The target was an SRPBCC family protein from Nocardia brasiliensis.

Target sequence: MASVRKELVVDADPAEIWDIIRDFADGPTRMAPGFAVRSALAEPGYRVVDFADGSVLRERLVVIEENERRFVYSIVGGSVTPEHNNACMQVFPHGDGQTRFVWTHDVLPDALAEPFGAAMDNGLAVFGRSISTSTL

Starting antibody Fv, with each chain numbered sequentially: VH: QVQLQQWGAGLLKPSETLSLTCAVYGVSISSSFLYWIRQPPGKGLEWIGEILNGVFPYYNPSLKSRVTISVDTSKNQFSLKLSSVTAADTAVYYCARTGLEEEDDILTLKSIWGQGTMVTVSS VL: DIQMTQSPSSLSASVGDRVTITCRASQSVYKGLNWYQQKPGKAPKLLIYAAKRLESGVPSRFSGSGSGTDFTLTISSLQPEDFATYYCQQPKSTPPTFGQGTKLEIK

The predicted pose of the binder on its target:
């Protein structure tokens, strides 16, 4: 089992970021507009996310913990079918008007860790830009 | 240390195609927002366009019909082409990059500019 | 396009003076406003982002304020190295746009 962890600081209040993250149906397109091009519920507890590069992920909701601002999901199929995946997004205050966003993926086989980390970096760049005003 | 270095021809005749290249050091351009911005002499800055995550270009509507931004990931470089130039295209041209940088195990978005290339279009 | 209008277009001041530069957006940009400093022959340098946040390494004599359409850059005690042109910029609405600039000259 390999684990990938990324932390990003963004210029928004934790409640604003959490409101986006906790939206299981539309969260991906609200987080990363233009990178995630469609997100929709499938059967109860599942969503399908389409990306601009043509890839598709089928994801199961595991838990939403409102008090902890912790959102857990699992990739179960689509363009990649991990043997095991658990993903967690959690939101913390980071000083004055900023949020520390923490994103982890636990994966099998271990070889998925590197490509998952790269995909996470691409998503985080888009997410950070969509929120931050320090960009061009 | 992320750095940008840019180059290209600095003197053009009307109707020629402006062509500039920007090399990115210290980070992969596949995870970057890459930009071209220009500044006519004595005037303000104008955003020309960007290429998002190395795949999707977006251009200033005022220039869209003449502009192409391209990426060469094997060289970690991106380029600008501006066709059918006139004297109005005389400017300093800057490349720029916005992307994630890690400081103390935390990612933040950072922007960095190239040093600029003066392009003069003769009469 | 969102038009950014700066005032004044130029000004002269002495070392130690308090300097104020304003920027008006043609429609609301909320807090999405950056301030850049540019010295001759150099690329622009980011000073302030999100209207009021100081970029790393920028001296504390620089400050920004405002939201919506009206924004201000203040230099509390002008130093010789502050001789430059200053630009506001909105980065959020495509195309991103810059003000026409304010040239600050030191007497």
């Amino acid at each position: 089992m390999a684990s990938v962890r990324k932390e990003l600081v963004v210029d928004a209040d934790p409640a604003e970021i959490w409101d986006i993250i906790r939206d299981f149906a539309d969260g991906p397109t609200r987080m990363a507009p233009g990178f995630a091009v469609r997100s929709a519920l499938a059967e109860p507890g599942y969503r399908v996310v389409d990306f601009a590069d043509g890839s598709v992920l089928r994801e199961r909701l595991v838990v939403i913990e409102e008090n902890e601002r912790r959102f857990v999901y699992s990739i179960v199929g689509g363009s990649v079918t991990p043997e095991h995946n658990n993903a967690c997004m959690q939101v913390f205050p980071h000083g004055d008007g900023q949020t520390r966003f923490v994103w982890t993926h636990d994966v099998l086989p271990d070889a998925l860790a590197e490509p998952f980390g790269a995909a996470m970096d691409n998503g985080l760049a888009v997410f950070g830009r969509s929120i931050s005003t320090s960009t061009l | 240390q992320v750095q940008l270095q840019q180059w290209g021809a600095g003197l053009l005749k009307p109707s020629e195609t402006l062509s500039l290249t920007c090399a990115v050091y210290g980070v992969s351009i596949s995870s970057s927002f890459l930009y071209w911005i220009r500044q006519p002499p004595g005037k303000g800055l104008e955003w020309i366009g960007e290429i998002l995550n190395g795949v999707f270009p977006y251009y200033n509507p005022s220039l869209k019909s003449r502009v192409t931004i391209s990426v060469d990931t094997s060289k970690n470089q991106f380029s600008l082409k501006l066709s059918s130039v006139t004297a109005a295209d005389t400017a300093v041209y800057y490349c720029a990059r916005t992307g994630l940088e890690e400081e103390d195990d935390i990612l933040t978005l950072k922007s960095i500019w190239g040093q600029g290339t003066m392009v003069t279009v003769s009469s | 396009d969102i038009q950014m209008t700066q005032s004044p277009s130029s000004l002269s001041a002495s070392v130690g003076d308090r300097v104020t530069i304003t920027c008006r957006a043609s429609q609301s940009v909320y807090k999405g406003l950056n301030w850049y400093q540019q010295k001759p022959g150099k690329a622009p340098k980011l000073l302030i982002y999100a209207a009021k946040r100081l970029e790393s390494g920028v001296p504390s004599r620089f400050s920004g304020s405002g939201s919506g359409t009206d924004f201000t850059l203040t230099i509390s005690s002008l130093q010789p190295e502050d001789f430059a042109t200053y630009y506001c910029q909105q980065p959020k609405s495509t195309p991103p746009t810059f003000g026409q600039g304010t040239k600050l000259e030191i007497k």

All structures and binding effects described here were computed, not measured.

## Variant 1: VL Pro91Met

VL Pro91, in CDR-L3, packed against target Thr133 and Leu136, where a helix gives way to the C-terminal tail. With methionine there, computed binding went up, and this variant became the incumbent.

Met91 only grazed target Arg129 and Thr133. Elsewhere, VH Leu52 gained contact with target Val126 and VL Tyr30 with Thr135, while VH Tyr35, Thr98 and Trp113 lost their contacts with the tail. The benefit may have come from this rearrangement, since methionine's own contacts explained little.

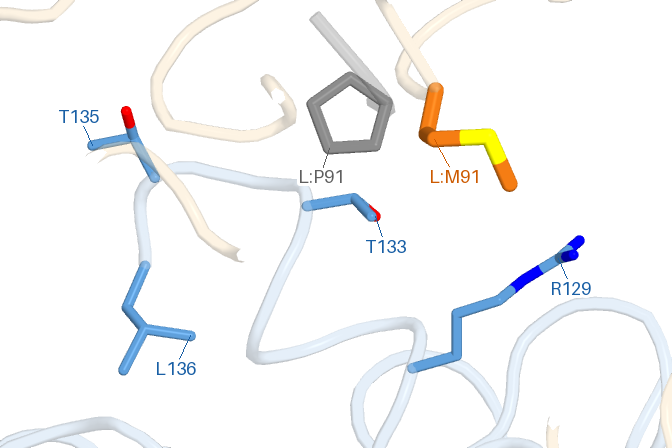
VL Pro91Met beside target Arg129, Thr133, Thr135 and Leu136, with the old side chain gray, the new one orange and the target blue. Only one of the repeated predictions is pictured each time, with dashes for its possible hydrogen bonds; a bond that most other predictions lack is treated as absent in the text.

## Variant 2: VH Phe33Leu/Leu52Ile

VH Phe33, in CDR-H1, lay against Ala125, Val126 and Arg129 of the target helix, and Leu52, in CDR-H2, also touched Val126. The pair of mutations was predicted to impair binding.

Leu33 no longer reached Val126, and Ile52 merely brushed Val126 and Arg129. VH Ser31 lost its contacts with target Asp121 and Asn122, and VL Tyr30 lost Thr135. Thinner coverage of the helix was a plausible cause.

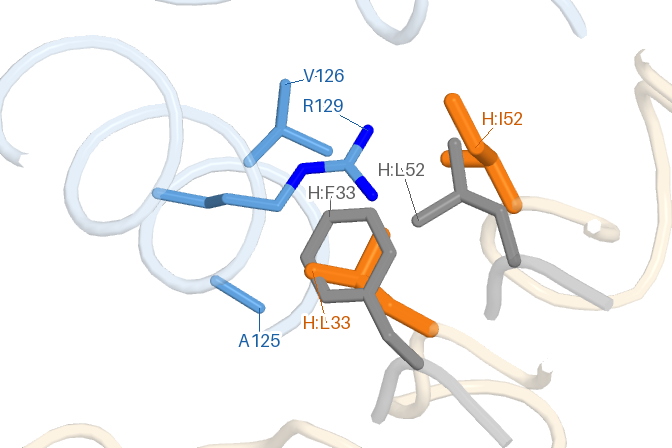
VH Phe33Leu/Leu52Ile with target Ala125, Val126 and Arg129.

## Variant 3: VH Leu107Phe/VL Ala50Ser

VH Leu107, in CDR-H3, packed along target strand residues Lys6, Glu7 and Leu8 and formed backbone hydrogen bonds with Glu7 and Val9. VL Ala50, in CDR-L2, touched target Ser132. Predicted binding was reduced.

Phe107 kept the backbone bonds but lost the packing with Glu7. Ser50 traded Ser132 for a hydrogen bond to target Asp11, and VL Tyr30 lost Thr135. The new polar contact may not have repaid the lost packing.

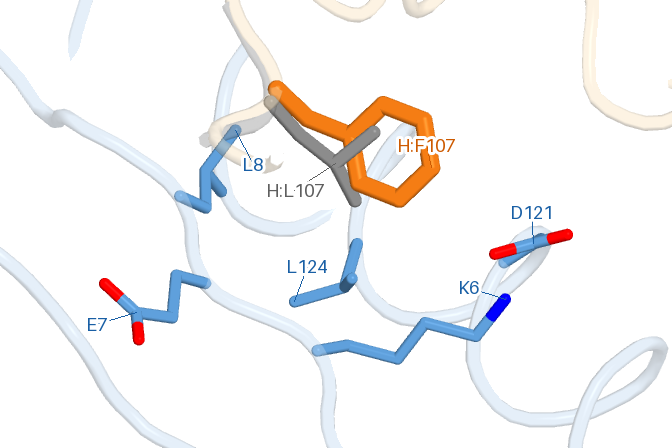
VH Leu107Phe with target Lys6, Glu7, Leu8, Asp121 and Leu124.

## Variant 4: VL Val29Leu/Met91Thr

VL Val29, in CDR-L1, lightly touched target Thr133, while Met91 grazed Arg129 and Thr133. Computed binding went down when both were replaced.

Leu29 made no steady contact, and Thr91 hydrogen-bonded to the Thr133 backbone. VH Tyr35 and VL Pro96 picked up target Leu136, but the VH Leu52 and VL Tyr30 contacts gained in the first variant disappeared. This partial return to the starting arrangement may have accounted for the loss.

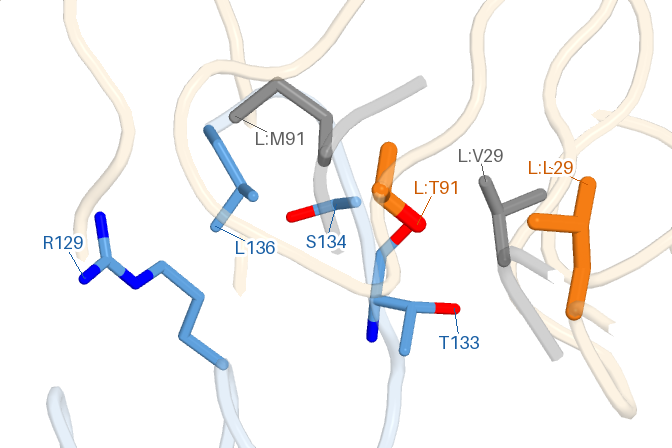
VL Val29Leu/Met91Thr with target Arg129, Thr133, Ser134 and Leu136.

## Variant 5: VH Leu100Arg

VH Leu100, in CDR-H3, sat against Asp121, Leu124 and Ala125 on the target helix. This single mutation was predicted to diminish binding sharply.

The complex could not be modelled with confidence, so arginine's contacts were unknown. Despite the nearby aspartate, the site was largely nonpolar and probably ill suited to a long, charged side chain.

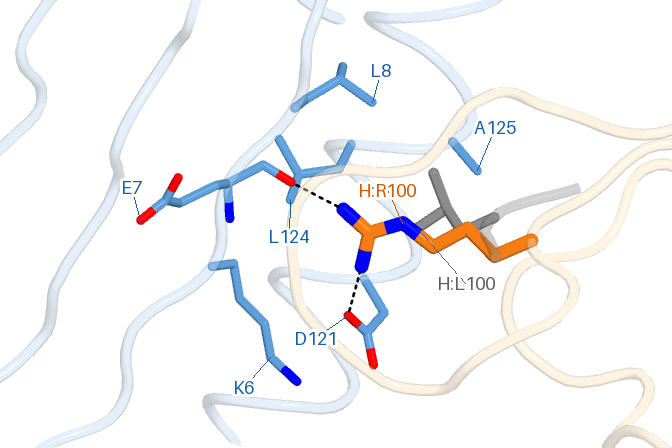
VH Leu100Arg with target Lys6, Glu7, Leu8, Asp121, Leu124 and Ala125.

## Variant 6: VL Tyr30His/Ala50Tyr

VL Tyr30, in CDR-L1, rested on target Ser134 and Thr135, and Ala50 on Ser132. Predicted binding was greatly reduced.

His30 had no stable contact. Tyr50 packed against target Asp11 and Ser132 and hydrogen-bonded to the Asp11 backbone, while VH Leu52 lost Val126. Either releasing the tail or adding bulk at VL position 50 could have been responsible.

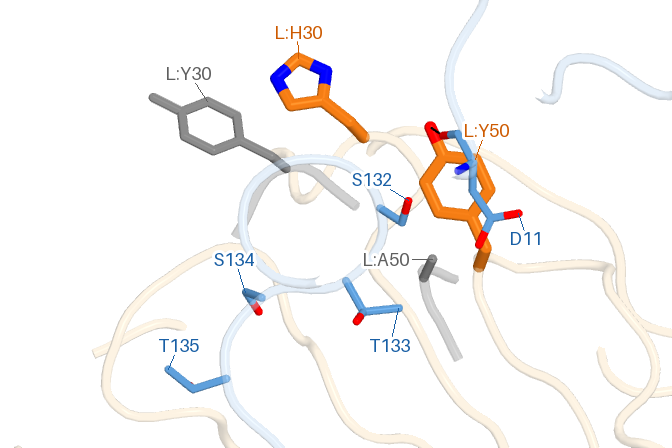
VL Tyr30His/Ala50Tyr with target Asp11, Ser132, Thr133, Ser134 and Thr135.

## Variant 7: VH Leu52Phe/VL Lys31Arg

VH Leu52 touched only target Val126. VL Lys31, in CDR-L1, hydrogen-bonded to the backbones of target Asp11 and Ile131 and packed against Ser132 and Thr133. Together the mutations were predicted to improve binding, and both entered the incumbent.

Phe52 spread across target Asn122, Ala125 and Val126, whereas Arg31 kept only the Asp11 bond. Broader coverage of the helix by an aromatic ring was the likelier explanation, although neither mutation was tested alone.

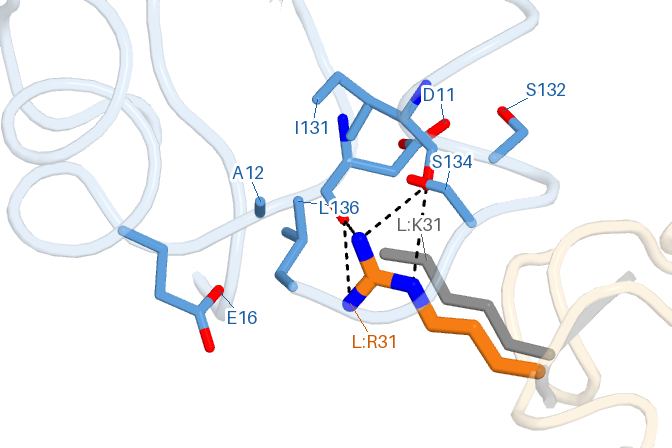
VL Lys31Arg with target Asp11, Ala12, Glu16, Ile131, Ser132, Ser134 and Leu136.

## Variant 8: VH Phe33Val/Ile106Arg/VL Arg53Phe

VH Phe33 covered target Ala125, Val126 and Arg129, and VH Ile106, in CDR-H3, skimmed Glu7, Val9 and Arg100. VL Arg53, in CDR-L2, formed a salt bridge with target Asp11, packed against Asp11 and Gln98, and hydrogen-bonded to the Asp96 backbone. Computed binding went down.

The antibody adopted a different pose. Val33 met target Ala52, Phe53 met Arg129 and Ser130, and Arg106 lay near the like-charged Arg129. Removing a helix contact and a salt bridge together may have unsettled the original orientation.

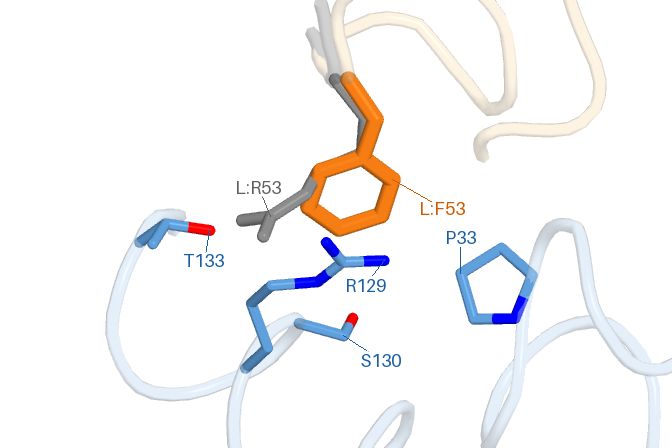
VL Arg53Phe with target Pro33, Arg129, Ser130 and Thr133, the old binder superimposed on the new pose.

## Variant 9: VL Lys92Leu

By now VL Lys92, in CDR-L3, made only glancing contact with target Thr133. Predicted binding was essentially unchanged by leucine, and the incumbent stayed.

Leu92 touched Thr133 just as lightly, suggesting a peripheral position. A new hydrogen bond from VH Asn53 to target Asn122 and packing of VH Thr108 against Val9 brought no clear benefit.

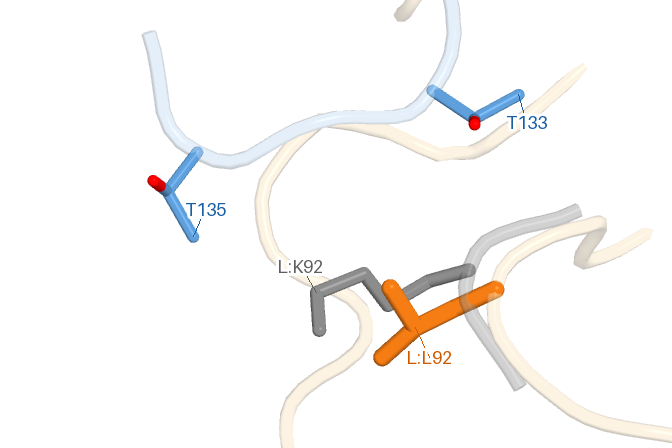
VL Lys92Leu with target Thr133 and Thr135.

## Variant 10: VH Leu107Val/VL Arg53Phe

VH Leu107 packed against target Lys6 and Leu8 and paired its backbone with Glu7 and Val9, while VL Arg53 held Asp11, Asp96 and Gln98. This combination was predicted to impair binding.

Val107 packed against Glu7 and Leu8 but retained backbone bonding only to Val9. Phe53 still touched Asp11 and Gln98, without the salt bridge or hydrogen bond. These polar losses probably outweighed the firmer contact VH Ile106 made with Val9.

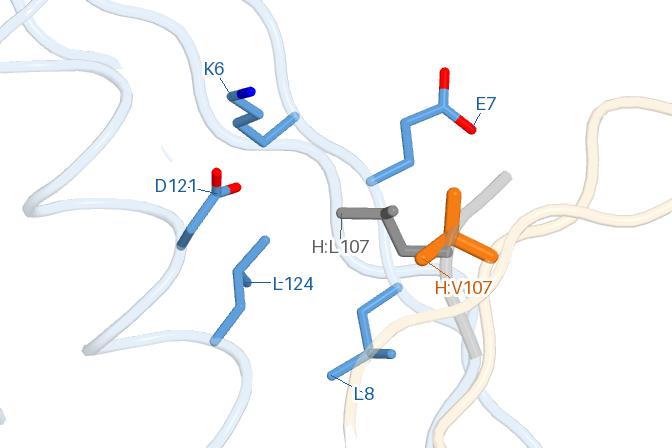
VH Leu107Val with target Lys6, Glu7, Leu8, Asp121 and Leu124.

## Variant 11: VH Ile106Gln

VH Ile106 lay loosely over target strand residues Glu7, Val9 and Arg100. With glutamine in its place, computed binding went down.

Gln106 packed against Val9, so the contacts offered no clear explanation. A polar amide may have been a poorer neighbor for valine, or isoleucine may have helped shape the loop.

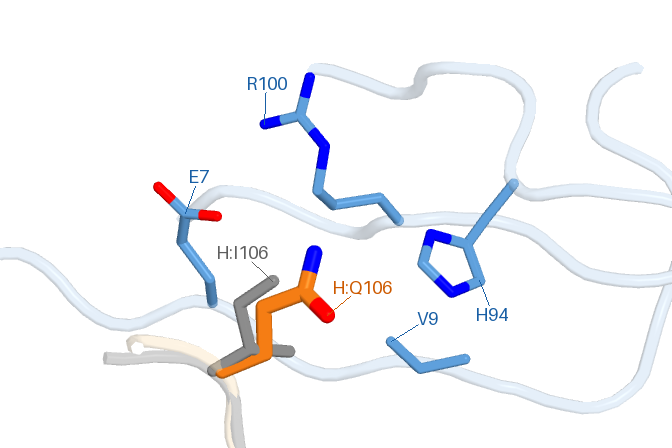
VH Ile106Gln with target Glu7, Val9, His94 and Arg100.

## Variant 12: VH Glu50Asp/Leu107Ile/VL Arg31Lys

VH Glu50, in CDR-H2, formed a salt bridge with target Arg129. VH Leu107 gripped the target strand, and VL Arg31 hydrogen-bonded to the Asp11 backbone. Though chemically conservative, these mutations were predicted to diminish binding substantially.

Asp50 preserved the salt bridge, but Ile107 lost the packing and the Glu7 backbone bond, and Lys31 made no lasting contact. Isoleucine, like valine, branches close to the backbone, which may have hindered strand pairing. Its share of the loss could not be isolated.

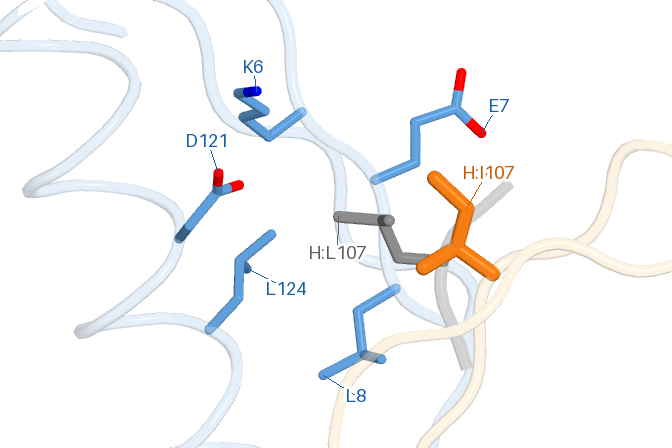
VH Leu107Ile with target Lys6, Glu7, Leu8, Asp121 and Leu124.

## Variant 13: VH Asp105Gly

VH Asp105, in CDR-H3, had only marginal contact with target Glu7. Removing its side chain left predicted binding about the same, and the mutation was not kept.

Gly105 remained marginal, and VH Thr108 gained packing against target Val9. The aspartate apparently contributed little to the interface.

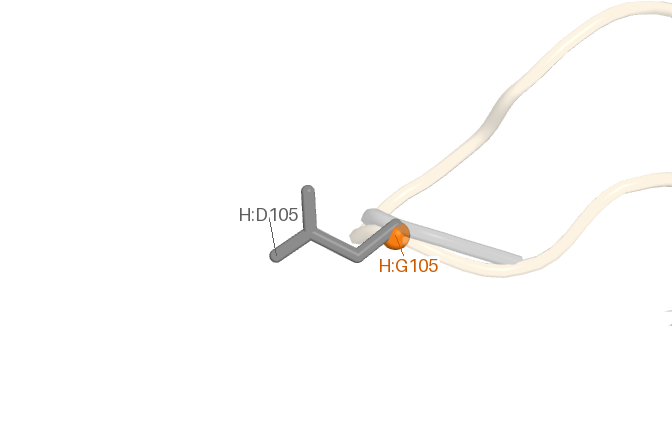
VH Asp105Gly, with no target residue close enough to be drawn.

## Variant 14: VH Glu103Thr/Thr108Tyr/VL Pro96Phe

In CDR-H3, VH Glu103 had no steady target contact, and Thr108 brushed target Leu8 and Val9. VL Pro96, in CDR-L3, no longer touched the target consistently. The trio was predicted to boost binding and became the incumbent.

Thr103 stayed clear of the target, while Tyr108 packed against Val9 and Phe96 against Arg129. The rings probably filled space their smaller predecessors left open, and an aromatic face suits arginine's flat, charged end. No mutation could be credited individually.

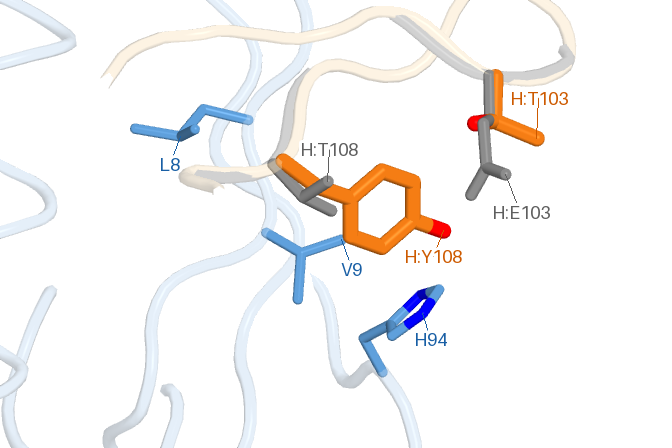
VH Glu103Thr/Thr108Tyr with target Leu8, Val9 and His94.

## Variant 15: VL Lys92Leu

In the new incumbent, VL Lys92 had no persistent target contact. Leucine again left predicted binding effectively level and was not adopted.

Leu92 just reached target Thr133, probably too little contact for its hydrophobicity to matter.

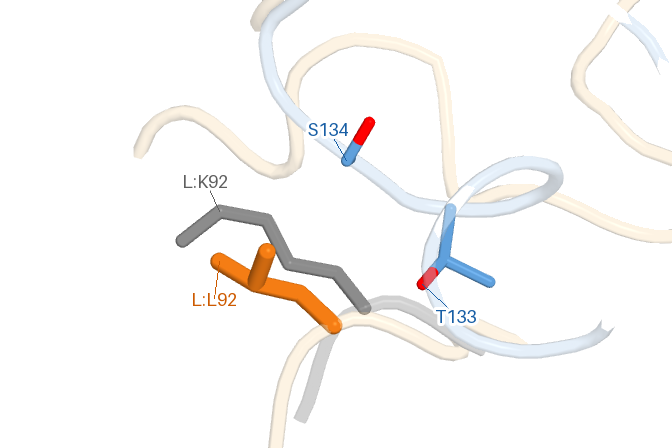
VL Lys92Leu with target Thr133 and Ser134.

## Variant 16: VL Lys92Arg

This mutation kept the positive charge of the same unengaged VL lysine. Computed binding hardly moved, and the incumbent stood.

Arg92 skimmed target Thr133, and VH Asn53 gained a hydrogen bond to target Asn122. Similar outcomes for lysine, leucine and arginine suggested a tolerant position.

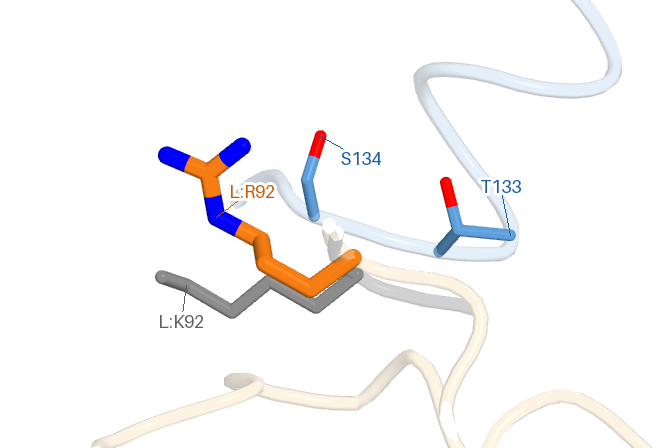
VL Lys92Arg with target Thr133 and Ser134.

## What the target wants

The best design was variant 14, carrying VH Leu52Phe/Glu103Thr/Thr108Tyr and VL Lys31Arg/Pro91Met/Pro96Phe. Its predicted binding was greatly improved over the start, and its interface was modelled with confidence.

Final sequence: VH: QVQLQQWGAGLLKPSETLSLTCAVYGVSISSSFLYWIRQPPGKGLEWIGEIFNGVFPYYNPSLKSRVTISVDTSKNQFSLKLSSVTAADTAVYYCARTGLEETDDILYLKSIWGQGTMVTVSS VL: DIQMTQSPSSLSASVGDRVTITCRASQSVYRGLNWYQQKPGKAPKLLIYAAKRLESGVPSRFSGSGSGTDFTLTISSLQPEDFATYYCQQMKSTPFTFGQGTKLEIK

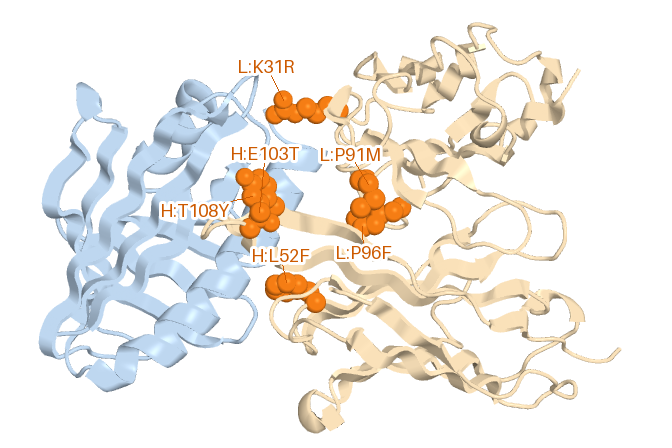
The final complex, with the target pale blue, the binder pale orange and side chains that differ from the start as orange spheres.

Along the target helix, the predictions favored nonpolar coverage: aromatic VH Phe33 and Phe52 over Ala125 and Val126, and VH Leu100 against Leu124 and Ala125. In the best design, target Arg129 met an acidic partner in VH Glu50, a hydrogen bond from VH Tyr35, and packing from VH Phe33, VH Leu109 and VL Phe96.

At the target strand spanning Lys6 to Val9, they favored backbone pairing through VH Leu107, flanked by Ile106 and Tyr108. Near target Asp11, the preferred designs had basic residues, VL Arg31 and Arg53. Around the helix end and tail, they had VL Met91, Tyr30 and a small Ala50. VL position 92 and VH position 105 tolerated the changes tried.

The clearest things to avoid, each tested alone, were arginine at VH position 100 and glutamine at VH position 106. With less certainty, because the mutations came in combinations, the predictions also disfavored shrinking VH Phe33, replacing VH Leu107 even with similar residues, and giving up the salt bridge to target Asp11.